The target is a DUF1259 domain-containing protein from Bacillales: MPVDVLFESLDQSGHALCLAEIALLEEEIPRFMHSIIQQGMIVSALHNHWLYTRPTVMYIHIQSVEPPINFAKKIASSFSSLSSYPVA

The starting binder is a nanobody, numbered sequentially along its chain: DVQLVESGGGLVQPGGSLRLSCAASGFVSSLYLMGWFRQAPGKEREFIGAIDLKAGITYYAVSEKGRFTISRDNSKNTLYLQMNSLRPEDTAVYYCAADSREDYGLLEREFNYWGQGTLVTVSS

Modelled complex:
């Protein structure tokens, strides 16, 4: 599943402030967000762009201080917890 | 062994766009990561972005958010860097880099393979 990982302040130990924005269907949020939190990452925002769309697309913002590769692997693991692969 | 060859550098006016290419040849199936760095005169090499060739994950330094996009053509083993809204501060030698380790990192010292670089000059 393609994921864009943004990071800043990469230090000499390989740690950075990592950021990602993931688009999900509303019904995918509970399982995905649970997986994110269980792996120690922070959900910094959850929102939509339009209040009354069907299907409702939600945007979850995730951050963590860790190696960007570890951050990316944890997000990929969280996608694996969904019953489908609905990411565009 | 892997060789990386950059192309597409040149002179461009501020606000312009440029697309760099990096052709990989040799034992390319061993690669896990390809990316772009740049080095302005008198400065350290700076990470721009990279793509995990197996998982398709893309990494970007936040400072280049929105202006630079990494893409690839798997059929040609070629990585691209699309640079838009160029500024004089973007003047640098741009390097393609790659790594063959599954547990790669994003620090300069962690990349095994490097191209020779292509010069981009942004000036009026």

All structures and binding effects here, however plausible, are computed rather than measured.

## Trial 1

Problem: In the starting binder, I57 of CDR2 rests against the target's helix residue A72, and E102 of CDR3 grazes target I69. What does I57D/E102D do?

Solution: The pair is predicted to impair binding greatly, and the starting sequence remains the working design. No reliable bound structure emerges. Placing a charge beside nonpolar A72 may be costly, but the effects of the two edits cannot be separated.

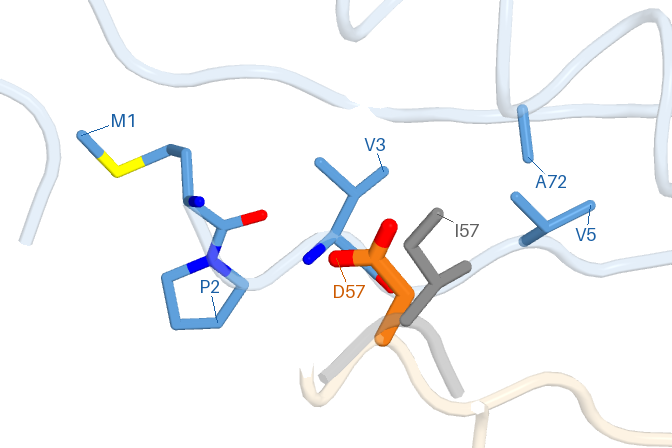
I57D is laid onto the earlier pose near target V3, V5 and A72, with the old side chain gray, the new one orange and target residues blue. These views use one predicted model apiece and draw its polar contacts as dashes; the discussion ignores those that don't recur across predictions.

## Trial 2

Problem: Binder D103, in CDR3, only brushes target I69. How does the nonpolar replacement D103V fare?

Solution: Predicted binding is weaker, so the edit is dropped. V103 makes no lasting contact with the target. The aspartate may support the loop's shape, though the contacts alone do not explain the loss.

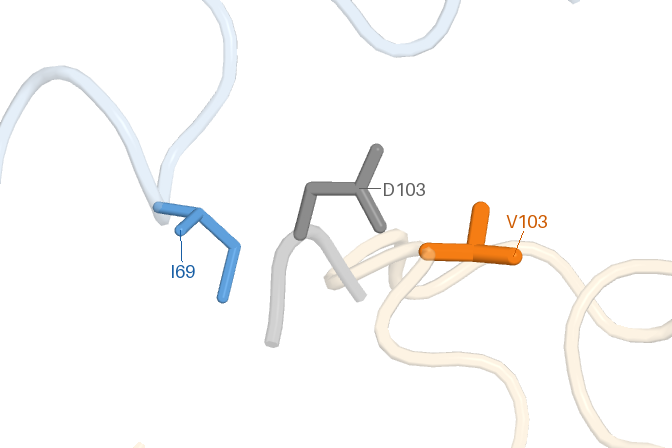
D103V is shown beside target I69.

## Trial 3

Problem: Binder L106, in CDR3, lies against the target's strand residue F7 and helix residue P68. What follows from L106N?

Solution: This edit is expected to hurt badly and is discarded. The variant cannot be placed on the target with confidence. Asparagine is close to leucine in size, but its polar amide probably suits an aromatic ring and a proline poorly.

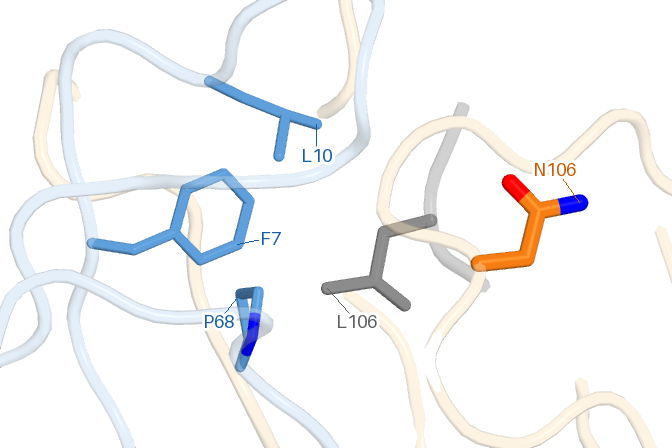
L106N is overlaid on the earlier pose with target F7, L10 and P68.

## Trial 4

Problem: L106I swaps the same binder leucine, which touches target F7 and P68, for its isomer. How does binding respond?

Solution: Predicted binding is far weaker, and L106 stays. Again there is no dependable pose. Isoleucine branches closer to the backbone, which suggests that shape matters here as well as nonpolar character.

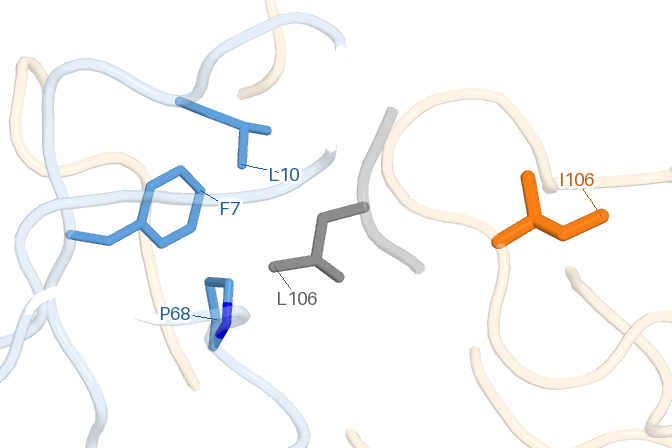
L106I is superimposed on the earlier pose near target F7, L10 and P68.

## Trial 5

Problem: In the binder's CDR3, Y104 contacts target I69, while L107 meets target loop residues L10 and Q12. What is the effect of Y104F/L107E?

Solution: Together they are predicted to impair binding, and neither is kept. F104 still contacts target I69, which binder L106 now reaches too, but E107 only skims target L10 and D11. Binder R109 loses its hydrogen bonds to the side chain and backbone of target Q12. Repulsion between E107 and target D11 is plausible, although the missing tyrosine hydroxyl could also contribute.

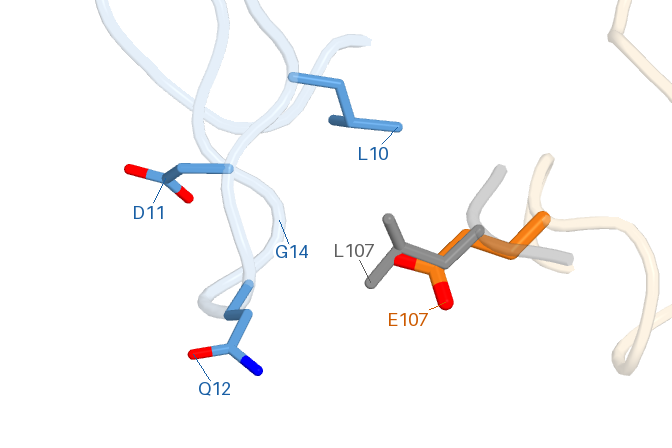
L107E appears with target L10, D11, Q12 and G14.

## Trial 6

Problem: Binder E102 has only a glancing contact with target I69. What happens with E102I?

Solution: The edit is expected to hurt, so E102 is retained. I102 finds no stable partner on the target. So small a change in contacts leaves the result unexplained, though an exposed nonpolar side chain may be unfavorable.

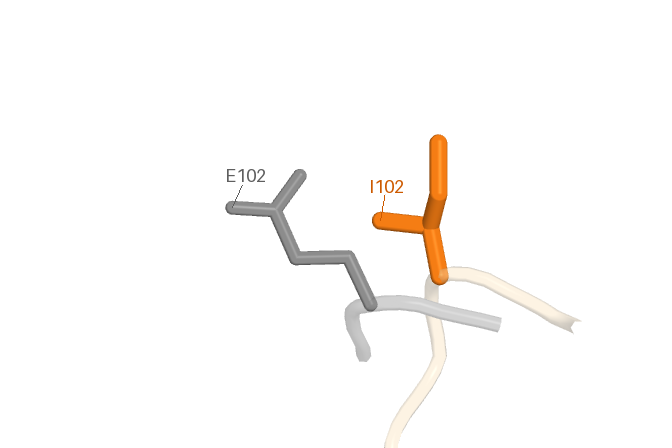
E102I is shown, with no target residue near enough to draw.

## Trial 7

Problem: Binder S100, in CDR3, has no persistent contact with the target. What comes of adding a methyl group through S100T?

Solution: Predicted binding is essentially unchanged, and the working design keeps S100. T100 does not engage the target either, which probably explains why this conservative edit matters little.

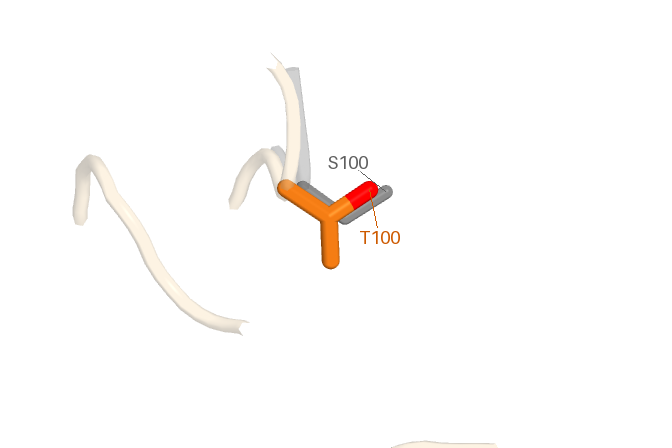
S100T is shown, with no target residue in drawing range.

## Trial 8

Problem: Binder L107 sits against target L10 and Q12, close to the target's acidic D11. How does L107K fare?

Solution: It is predicted to impair binding severely and is set aside. No trustworthy pose is available to show new contacts. One possibility is that taking lysine's charge out of water beside target L10 costs more than any attraction to target D11 repays.

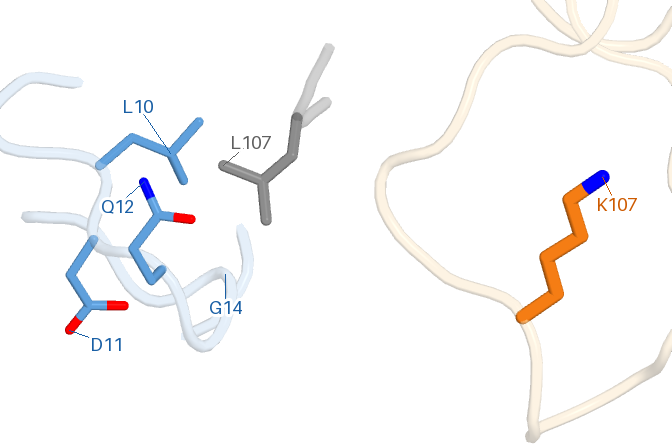
L107K is laid onto the earlier pose beside target L10, D11, Q12 and G14.

## Trial 9

Problem: Binder Y104 leans on target I69, and binder R109 hydrogen-bonds to the backbone and side chain of target Q12. What does Y104H/R109H do in CDR3?

Solution: Predicted binding weakens, and both edits are dropped. H104 preserves the contact with target I69, whereas H109 has no steady hold on the target. Histidine is probably too short to replace arginine's hydrogen bonds, but neither edit is tested alone.

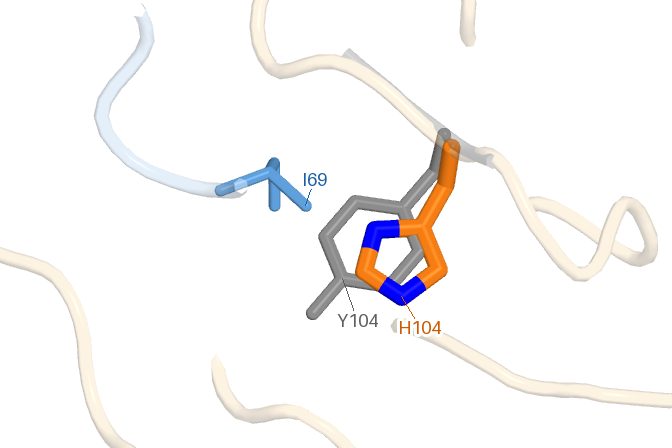
Y104H is shown next to target I69.

## Trial 10

Problem: Binder I57 touches target A72. What results when I57V shortens this CDR2 side chain by one carbon?

Solution: The edit is predicted to improve binding and enters the working design. V57 still touches target A72. The smaller side chain may fit more comfortably, although the unchanged contact offers no clear explanation.

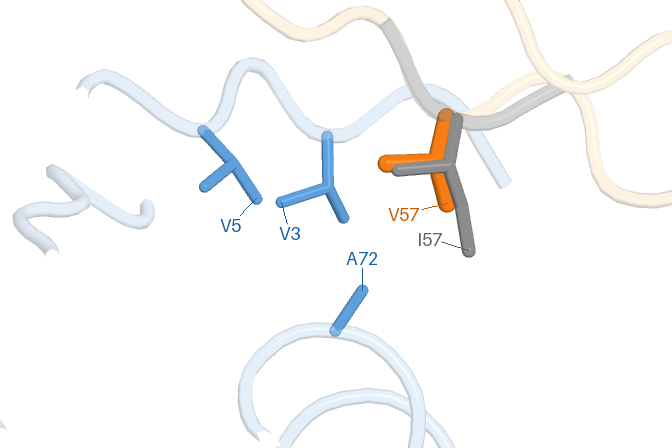
I57V appears with target V3, V5 and A72.

## Trial 11

Problem: In the design carrying V57, binder L107 contacts target L10 and Q12. What does the neutral, polar replacement L107N do?

Solution: It is expected to make little difference, so L107 remains. N107 keeps the contact with target L10 and trades packing against target Q12 for a hydrogen bond to the backbone of target D11. The gain and loss may roughly cancel.

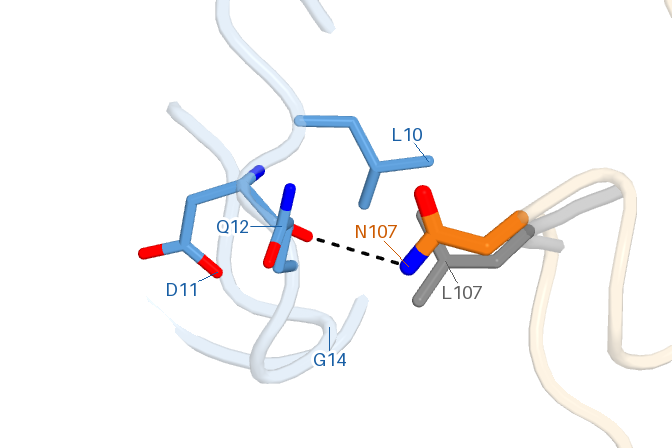
L107N is shown among target L10, D11, Q12 and G14.

## Trial 12

Problem: Binder V57 touches target A72, and its CDR2 neighbor T58 forms backbone-to-backbone hydrogen bonds with target strand residues V3 and V5. How does V57N/T58R fare?

Solution: Predicted binding is stronger, and both edits are carried forward. N57 retains the contact with target A72 and adds a hydrogen bond to the backbone of target V3. R58 preserves the backbone pairing while lying against target D4 and forming a salt bridge with it. Both plausibly secure CDR2 along the strand, but their separate contributions are unknown.

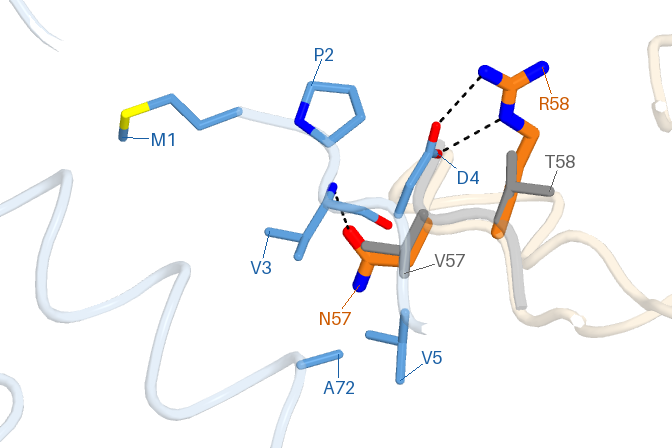
V57N/T58R is shown with target V3, D4, V5 and A72.

## Trial 13

Problem: Binder R58 now pairs with the backbone of target V3 and V5 and forms a salt bridge with target D4. Binder L107 meets target L10 and Q12. What follows from R58V/L107M?

Solution: The combination is expected to hurt greatly and is not adopted. Its bound arrangement is uncertain. Valine cannot form the salt bridge, a likely cost, but the flexible methionine may share responsibility.

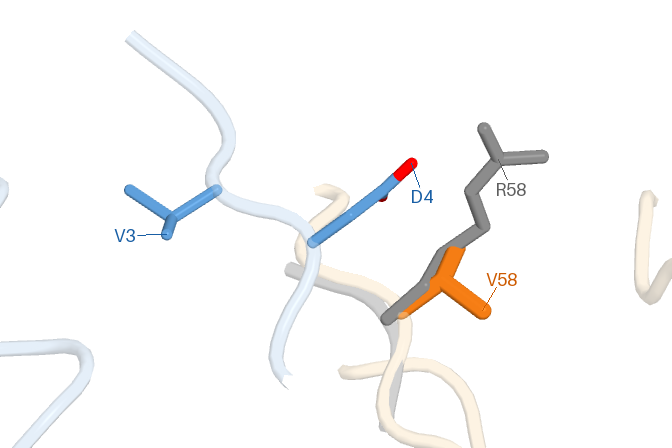
R58V is overlaid on the earlier pose beside target V3 and D4.

## Trial 14

Problem: Binder D103 grazes target I69, and binder L106 rests on target F7 and P68. What is the effect of D103S/L106I?

Solution: Predicted binding is much weaker, leaving the working design as it is. The pose shifts, and neither new residue keeps a steady target contact. Binder Y59 gains contact with target F7, but binder Y104 leaves target I69, and binder R109 loses its bond to the side chain of target Q12. Given trial 4, L106I is a likely contributor.

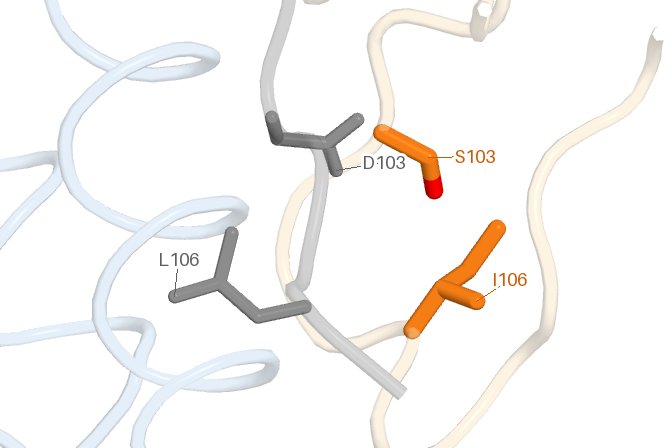
D103S/L106I is shown with the old binder laid onto the new pose and no target residue close enough to draw.

## Trial 15

Problem: Binder Y104 touches target I69, beside the target F7 and P68 patch occupied by binder L106. What happens with Y104V/L106I?

Solution: These edits are predicted to impair binding and are left behind. V104 no longer holds target I69, although I106 reaches target F7, L10, P68 and I69. Binder L107 adds contact with target G14, while binder R109 loses its bond to the side chain of target Q12. The new contacts apparently fail to offset the losses, and neither edit can take sole blame.

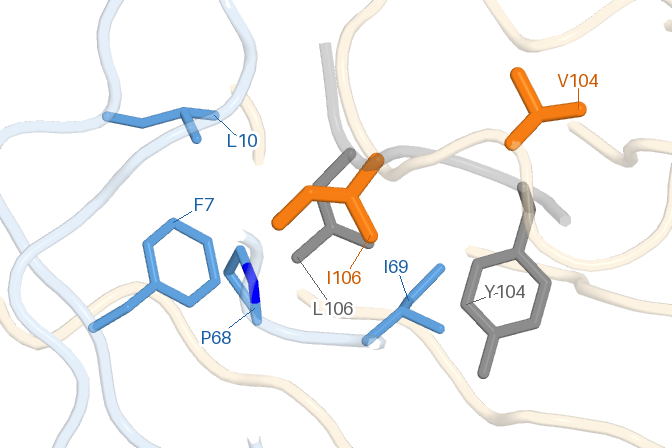
Y104V/L106I appears with target F7, L10, P68 and I69.

## Trial 16

Problem: Binder L106 lies against target F7 and P68. How does the larger, aromatic replacement L106F fare?

Solution: It is expected to help and joins the working design. F106 contacts the same target residues. Elsewhere, binder Y59 picks up target F7, and binder K65 regains its starting contact with target L6. A flat ring probably covers the phenylalanine and proline surface more fully than leucine does.

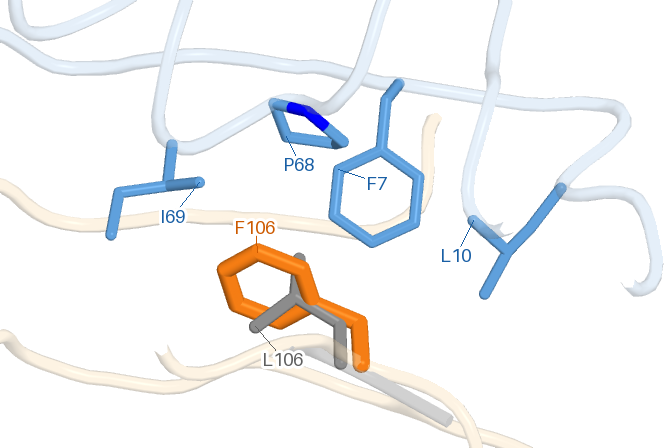
L106F is shown with target F7, L10, P68 and I69.

## What the predictions favor

The best design overall carries I57N/T58R/L106F and is predicted to bind far more strongly than the start: DVQLVESGGGLVQPGGSLRLSCAASGFVSSLYLMGWFRQAPGKEREFIGAIDLKAGNRYYAVSEKGRFTISRDNSKNTLYLQMNSLRPEDTAVYYCAADSREDYGFLEREFNYWGQGTLVTVSS

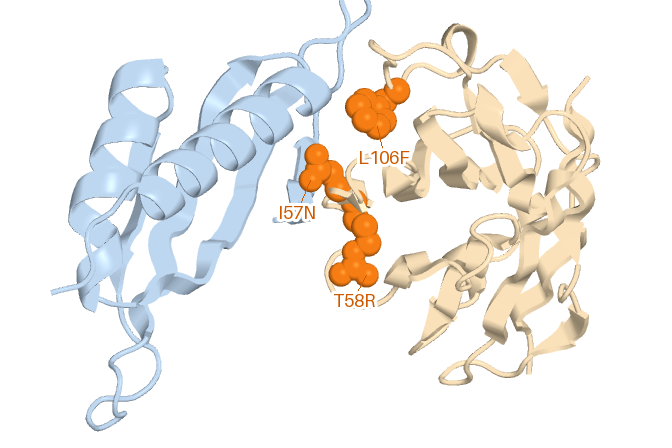
The whole final complex shows the target in pale blue and the binder in pale orange, with side chains that differ from the start as orange spheres.

The confidently modelled interface rests on backbone pairing between binder R58, Y60 and V62 and the target strand containing V3, V5 and F7. Along this strand, the predictions favor asparagine at binder position 57 together with arginine at 58, adding a hydrogen bond and a salt bridge to the target.

The target's nonpolar patch of V5, F7, P68, I69 and A72 is met by the binder's aromatic F47, Y59, Y104 and F106, though the first two are never varied. At position 106, the predictions favor phenylalanine over leucine and strongly disfavor isoleucine and asparagine. Beside the target loop from L10 to Q12, they favor uncharged leucine or asparagine at binder position 107 and keeping the long hydrogen-bond donor R109.

The predictions argue against lysine at binder position 107 and against the nonpolar replacements tried at E102 and D103. Less certainly, because the evidence comes from paired edits, they also argue against an acidic residue at binder position 57 or 107, removing the ring at 104, and giving up the arginine at 58 or 109.